Antibody Fv designs against a Myxococcota DUF1330 domain-containing protein

The binder covered a patch of the target where a largely nonpolar helix lay beside strand residues and loops, with an exposed aspartate on one side. The target was a DUF1330 domain-containing protein from Myxococcota, and the sequence used may represent just one domain of it. All structures and effects described here were computed from predicted complexes, not measured.

Target sequence: MSRPRRPHSPLHRSDRRHVGRGGARTMTAYCLWNVRAVHDPAAMADYVAKVPPTVAQFGGEYLVVGGPLEPVEGEWRPDYPVLIRFPSMASARAWYDSPEYGALREQRLRATSGDAVFMDSSGVTEHLAPRPDAPSGRAH

Starting Fv: VH: QVQLQESGPGLVAPSQSLSITCTVSGFKLAFQDVNWVRQPPGKGLEWLGMIKVLGKEYYNSALKSRLSISKDNSKSQVFLKMNSLHTDDTARYYCAREIVYIIDYWGQGTTVTVSS VL: DIVLTQSPASLSASVGETVTITCRASGNIHRRVAWYQQKQGKSPQLLVYYNRYLPDGVPSRFSGSGSGTQYSLKINSLQPDDFGSYYCQHMDLSQTFGGGTKLEIK

Modelled complex:
């Protein structure tokens, strides 16, 4: 029988809702900053000392803090990258918008110029997903 | 107040090893990188290497084979070791704090003389 | 590895004069330049970073400029306290310094 399932019943179409089952663990979020310049080094040093507990509170882990960069191709030249892994985009957004981080976010935005992007693993199929390591991140 | 203080041997014979300790206060080594820089008498500044907050070390390529940097966060100490000393390793040795490529605080430095 | 060449190696100037010290990089360093002042017998002190910013307490008569491979430190209206050595530095993981410029007040 070739009857397609076009009816859109809103409810247990979430029968594809095993999202909360096995798939959620592959939905990790990666938050990438590039710090292009620091205008206020004292304020940035204070920020870096205070932000790690807020990241950890939401399950975040530092993966890169101003690592070595090797430009391989193209014209993009990051200056000082920071990469933080969160368990989900929801947890990354909850941290970013939290009262715990809010004042520190404003302090960083005043003290620096840079860019930030959040991305997640939703585009990765299961056979491409590596097993997570047990990281121990440091704040930036 | 941020402070860095170097402590070293003063006088060392050629071919021996140099060990210098940088003790920091007013910040934690878990949060900022530390650089080592030396200055021979009457000459300019020479970067030796650095240790990142997570413990990865990077070295001046010309000196890499003779250098070792380590730290102990719990003691607030960074260590520089240099092997196979020559008389031209005579210099004032500094440790210095870094935040995002900016060296904002320097120790007073310690003078090491390499002489027989 | 980036090499920084400072010029002049030394200069003499009178109080009230304006001087310029140059720093040439062997490759594009994208304005990631810092300048340090070192007075006789003292540790270096940060003077300029990212080619243009001054730490608190540094007088506005100091300024950095340049782009690509050519950078300068300008000191307007020299004061007696300005004599000493000046070093440029490439702000990178490997912290390369220029050879220095000794400024002597006449």
């Amino acid at each position: 029988m070739s009857r397609p399932r076009r009816p859109h019943s809103p409810l247990h179409r979430s029968d594809r809702r095993h999202v909360g089952r096995g798939g959620a663990r592959t939905m990790t979020a990666y938050c990438l900053w590039n710090v292009r310049a620091v205008h206020d080094p004292a304020a940035m040093a204070d920020y870096v000392a205070k932000v790690p507990p807020t990241v950890a509170q939401f399950g975040g882990e530092y993966l890169v803090v101003g690592g070595p960069l090797e430009p391989v191709e193209g014209e993009w030249r990051p200056d000082y990258p920071v990469l933080i892994r969160f368990p989900s985009m929801a947890s990354a957004r909850a941290w970013y918008d939290s009262p715990e981080y809010g004042a520190l976010r404003e302090q960083r935005l005043r003290a620096t110029s840079g860019d930030a992007v959040f991305m997640d693993s939703s585009g990765v199929t299961e056979h491409l997903a590596p097993r997570p390591d047990a990281p121990s991140g440091r704040a930036h | 107040q941020v402070q860095l203080q170097e402590s070293g041997p003063g006088l060392v014979a050629p071919s021996q090893s140099l060990s210098i300790t940088c003790t920091v206060s007013g910040f934690k080594l878990a949060f900022q990188d530390v650089n080592w820089v030396r200055q021979p008498p009457g000459k300019g500044l020479e970067w030796l290497g650095m240790i990142k907050v997570l413990g990865k070390e990077y070295y001046n390529s010309a000196l890499k084979s003779r250098l070792s940097i380590s730290k102990d966060n719990s003691k607030s100490q960074v260590f520089l070791k240099m092997n196979s000393l020559h008389t031209d390793d005579t210099a004032r040795y500094y440790c210095a704090r870094e935040i995002v490529y900016i060296i904002d605080y320097w120790g007073q430095g310690t003078t090491v003389t390499v002489s027989s | 590895d980036i090499v920084l060449t400072q010029s002049p190696a030394s200069l003499s100037a009178s109080v009230g004069e304006t001087v310029t010290i140059t720093c040439r990089a062997s490759g594009n360093i994208h304005r990631r330049v810092a300048w340090y002042q070192q007075k006789q017998g003292k540790s270096p002190q940060l003077l300029v970073y990212y080619n243009r910013y001054l730490p608190d307490g540094v007088p506005s008569r100091f300024s950095g400029s340049g782009s690509g491979t050519q950078y300068s430190l300008k000191i307007n209206s020299l004061q007696p306290d300005d004599f000493g050595s000046y070093y440029c530095q490439h702000m990178d993981l490997s912290q390369t310094f220029g050879g220095g410029t000794k400024l002597e007040i006449k």

Residues were numbered sequentially along each chain, without an antibody numbering scheme. In the starting model, heavy I99, V100, Y101 and I102 of CDR-H3 formed the centre of the interface, covering target V35, V38, P41, M44, A45, V48, D79 and Y80. Light Y49, Y50 and Y53 lay along target A37 to P41, while heavy CDR-H2 and light CDR-L3 met the target loop from G66 to P68.

1. The mutation light L93F replaced a CDR-L3 leucine that rested on target P68. Computed binding went up, and this became the best design so far. The phenylalanine kept the P68 contact and also covered target G67. Glycine leaves its backbone exposed and proline offers a nonpolar ring, so a broad aromatic face probably suited this loop better than a branched side chain.

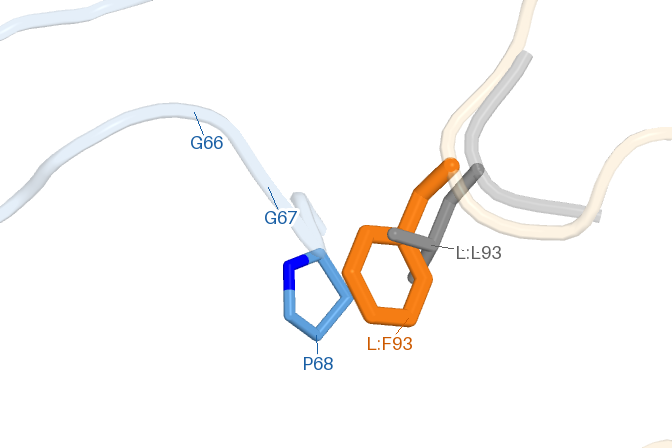
Light L93F beside target G66, G67 and P68, with the old side chain in gray, the new one in orange and target residues in blue. Each close-up shows one of several predicted models, with close polar atoms joined by dashes; the description keeps to bonds found in a majority of the models.

2. Heavy D33M changed a CDR-H1 aspartate that only grazed target Y80. The predicted effect was negative, and the aspartate stayed. Methionine brushed target V65 and Y80 without settling firmly against either. The contacts did not explain the decline, although a nonpolar side chain may have been a poor substitute for a polar one here.

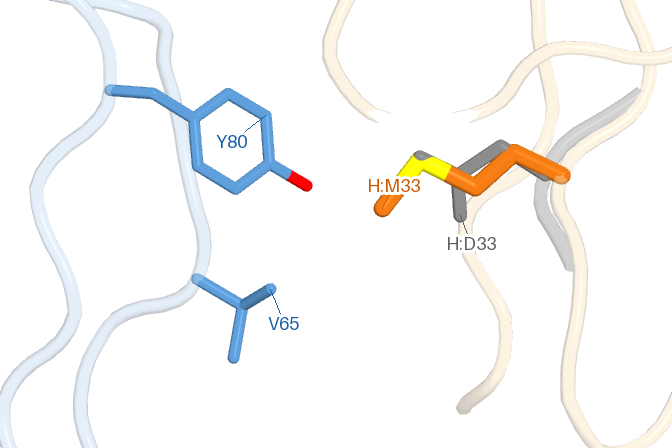
Heavy D33M with target V65 and Y80.

3. Light F93K put lysine in place of the ring covering target G67 and P68. Computed binding fell sharply, so F93 was retained. The complex could no longer be placed with confidence, leaving no reliable contacts to interpret. A flexible, charged side chain was presumably ill suited to a surface that had accepted both leucine and phenylalanine.

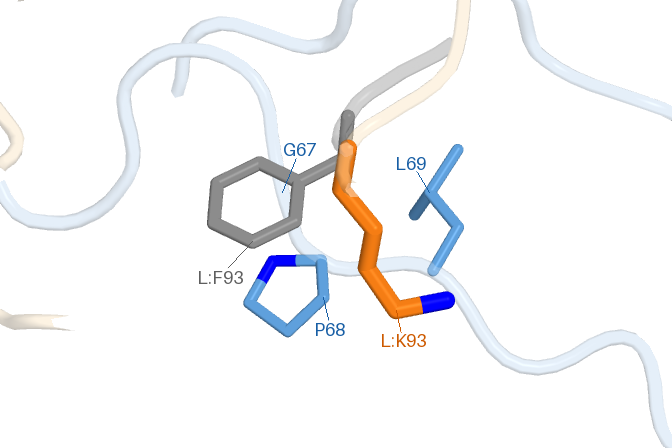
Light F93K with target G67, P68 and L69.

4. Heavy F31V shrank a CDR-H1 residue that, in the best design so far, lay against target A49 on the helix. The predicted effect was neutral, and the mutation was not kept. Valine still reached A49, although heavy Q32 lost a hydrogen bond to the backbone of target A45. A modest nonpolar side chain appeared sufficient at this spot.

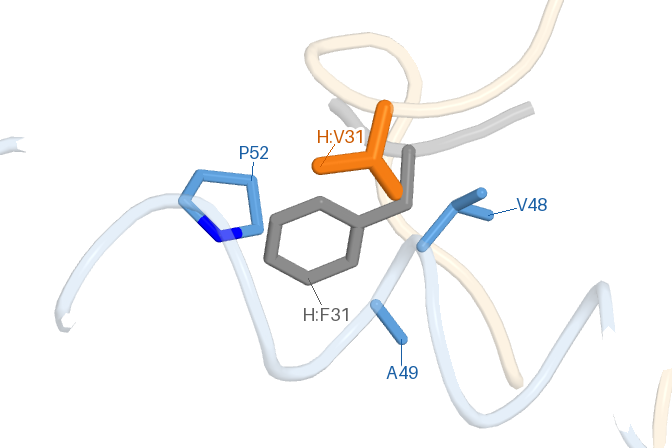
Heavy F31V with target V48, A49 and P52.

5. In CDR-L1, light R32T removed an arginine that formed a salt bridge with target D79. The predicted effect was strongly negative, and R32 remained. The model gave no dependable placement of the binder. Threonine is short and uncharged and could not have replaced the salt bridge, which suggested that this charge pair helped anchor the complex.

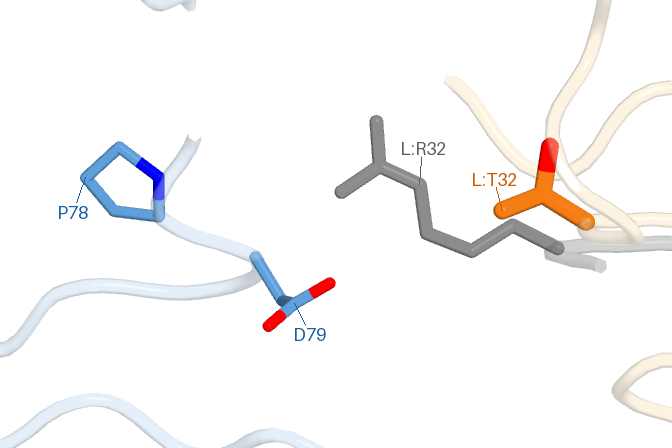
Light R32T with target P78 and D79.

6. Heavy V100F enlarged a CDR-H3 residue that sat among target V38, M44 and Y80. Computed binding rose, and the mutation joined light F93 in the best design so far. Phenylalanine kept all three contacts and added target V35 and V48, probably filling a hydrophobic hollow between helix and strands more completely. Next door, heavy Y101 gained a hydrogen bond to the target G67 backbone but stopped packing against target D79. Heavy Q32 lost its bond to target A45.

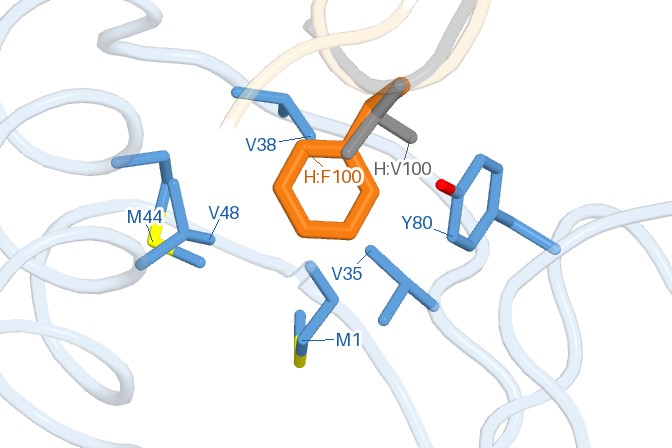
Heavy V100F with target M1, V35, V38, M44, V48 and Y80.

7. Heavy K52R exchanged a CDR-H2 lysine that hydrogen bonded to the backbone of target V65 and G67. Computed binding hardly moved, so the lysine was kept. Arginine made the same bonds, as might be expected of another long, positively charged donor. Elsewhere, light H30 came against target R77, while heavy I99 lost touch with target V48 and light Y49 no longer packed against target H39.

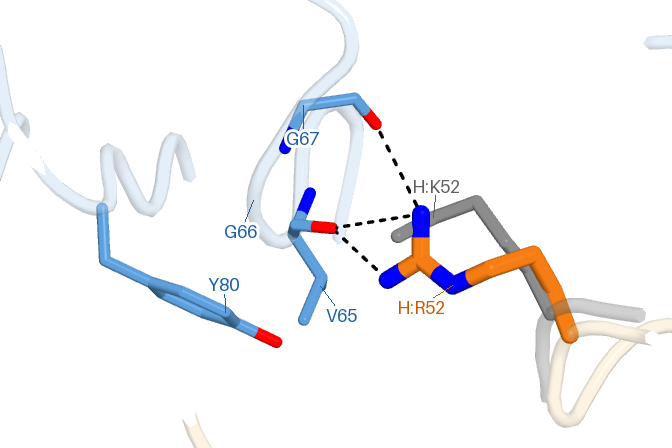
Heavy K52R with target V65, G66, G67 and Y80.

8. Heavy K52S shortened that same lysine, the partner of the target V65 and G67 backbone. This time computed binding went down, and K52 stayed. Serine made no lasting contact with the target, and heavy Y101 lost its hydrogen bond to the target D79 backbone. Taken with the arginine result, this suggested that the position needed a donor long enough to reach the target.

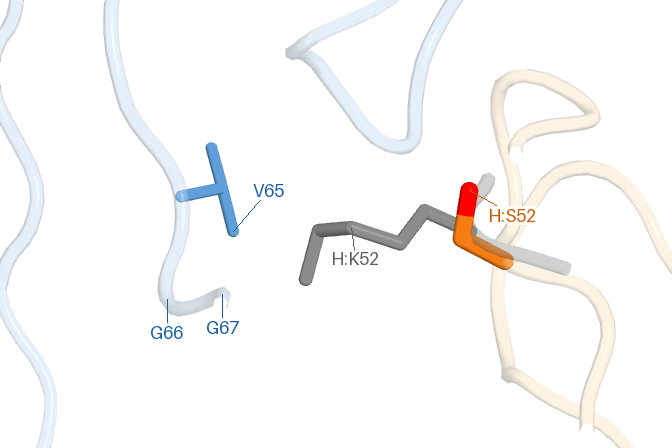
Heavy K52S with target V65, G66 and G67.

9. Heavy F31Y added a hydroxyl to the ring that touched target A49. There was no appreciable predicted effect, and phenylalanine was retained. Tyrosine contacted both A49 and target P52. Since valine, phenylalanine and tyrosine fared alike, this position seemed tolerant of differences in size.

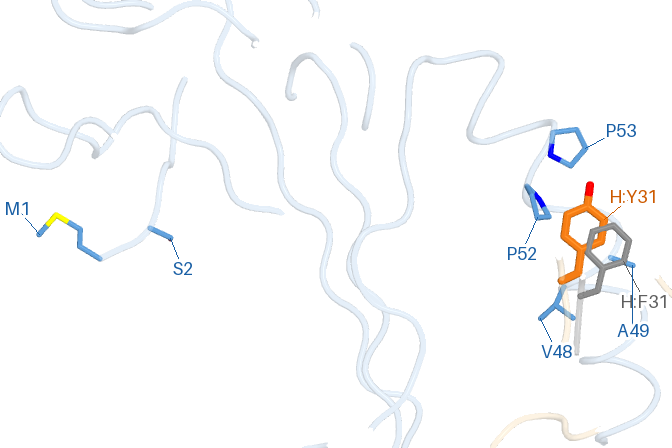
Heavy F31Y with target M1, S2, V48, A49, P52 and P53.

10. Light Y50R replaced a CDR-L2 tyrosine lying across target A37 and V38. The mutation lowered computed binding and was dropped. Arginine kept the A37 contact, hydrogen bonded to the target R36 backbone and formed a salt bridge with target D79, but lost V38. Light Y49 picked up packing and a backbone hydrogen bond at V38, and light H30 touched target R77. The added contacts did not account for the decline. Possibly the ring covered this strand better, and the new polar bonds did not repay the cost of shedding water.

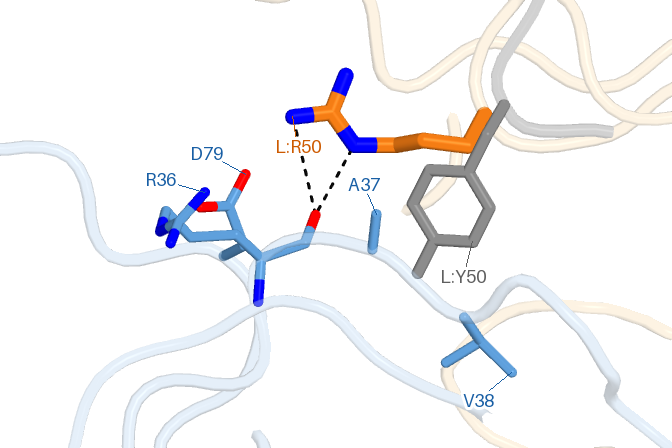
Light Y50R with target R36, A37, V38 and D79.

11. Heavy Y58R changed a CDR-H2 tyrosine that rested against target P68. The predicted effect was negative, so Y58 stayed. Arginine still touched P68, and light F93 gained a contact with target L69. Aromatic rings stack well on proline, so the likely loss was in the quality of the packing.

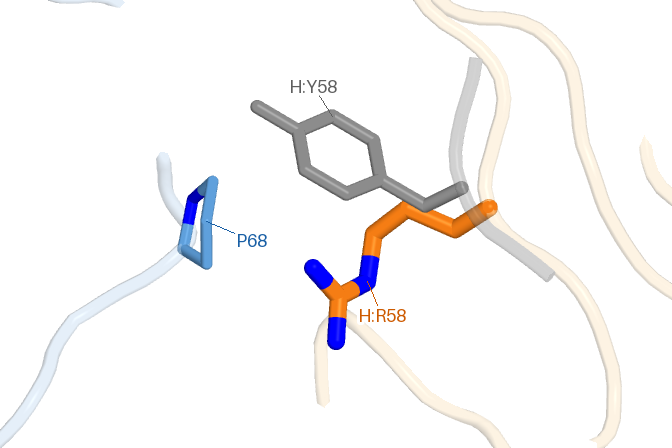
Heavy Y58R with target P68.

12. Light H30R altered a CDR-L1 histidine that had no consistent contact with the target. Computed binding went up, and the mutation was carried forward with light F93 and heavy F100. Arginine hydrogen bonded to the target R77 backbone and formed a salt bridge with target D79, alongside that of light R32. Light R32 also gained a bond to the target R36 backbone, and heavy Q32 regained its bond to target A45. The longer, charged side chain probably helped because it added polar contacts without giving up established packing.

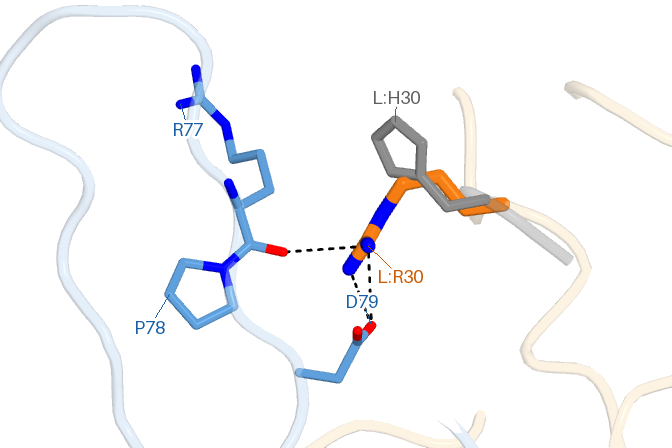
Light H30R with target R77, P78 and D79.

13. Heavy V53F enlarged a CDR-H2 valine that did not regularly touch the target. The predicted effect was negligible, and valine was kept. The ring reached target V65, but the binder shifted, separating heavy F31 from target V48 and heavy I102 from target P41. The gain and the losses may have cancelled.

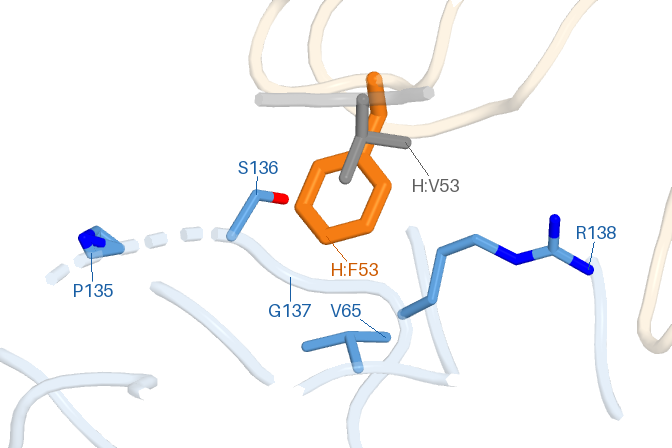
Heavy V53F with target V65, P135, S136, G137 and R138.

14. Light M91E placed an acid in CDR-L3, where methionine had made no persistent target contact. Computed binding stayed about level, and the mutation was not adopted. Glutamate found no partner on the target either, which probably explained the indifference. Light R32 gained packing against target D79, while contacts lapsed between heavy Q32 and target A45, heavy I102 and target P41, and light Y50 and target V38.

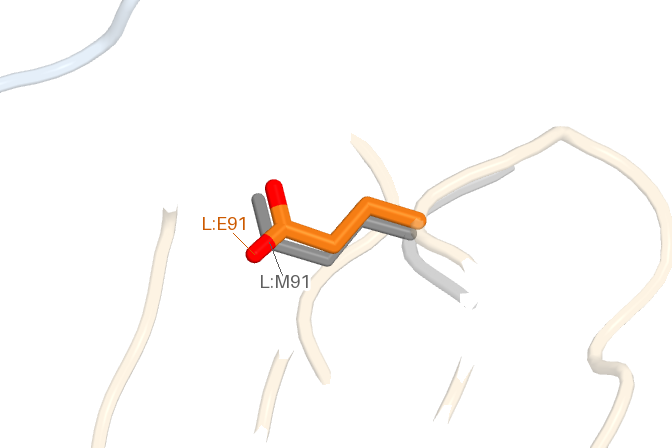
Light M91E, with no target residue near enough to be drawn.

15. Heavy D33Q replaced the aspartate at the fringe of target Y80. The predicted effect was again neutral, and D33 remained. Glutamine likewise only skimmed Y80, and heavy F31 lost its contact with target V48. The negative charge thus seemed dispensable, and the contrast with methionine hinted at a preference for polar side chains.

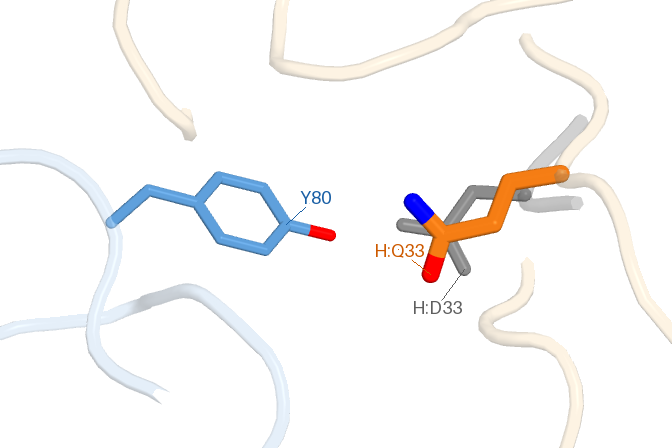
Heavy D33Q with target Y80.

The best design overall was design 12, carrying light L93F, heavy V100F and light H30R. Its computed binding was far above that of the starting Fv, although the modelled interface was only moderately confident.

Final Fv: VH: QVQLQESGPGLVAPSQSLSITCTVSGFKLAFQDVNWVRQPPGKGLEWLGMIKVLGKEYYNSALKSRLSISKDNSKSQVFLKMNSLHTDDTARYYCAREIFYIIDYWGQGTTVTVSS VL: DIVLTQSPASLSASVGETVTITCRASGNIRRRVAWYQQKQGKSPQLLVYYNRYLPDGVPSRFSGSGSGTQYSLKINSLQPDDFGSYYCQHMDFSQTFGGGTKLEIK

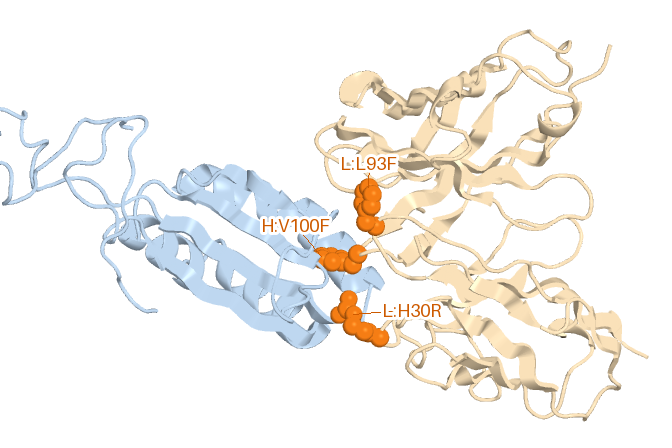
The whole final complex, with the target in pale blue, the binder in pale orange and side chains that differ from the start as orange spheres.

The predictions favored a binder with aromatic packing at the centre and long, positively charged side chains around it. Heavy 100 did better with a large ring in the hollow formed by target V35, V38, M44, V48 and Y80. Aromatic residues were also preferred at light 93 and heavy 58 against the target P68 loop, and at light 50 over target A37 and V38. Arginines at light 30 and 32 suited target D79 and the nearby backbone, while heavy 52 needed lysine or arginine to reach target V65 and G67. Heavy I99, Y101 and I102 and light Y49 and Y53 also carried the modelled interface, but were never varied.

The changes to avoid, by these predictions, were positive charges in place of the rings at light 50, light 93 and heavy 58, short side chains at light 32 or heavy 52, and methionine at heavy 33. The substitutions tried at heavy 31, heavy 53 and light 91 made little difference. Extra contacts alone were an unreliable guide: computed binding improved where a side chain matched the local surface while preserving the packing its position already provided.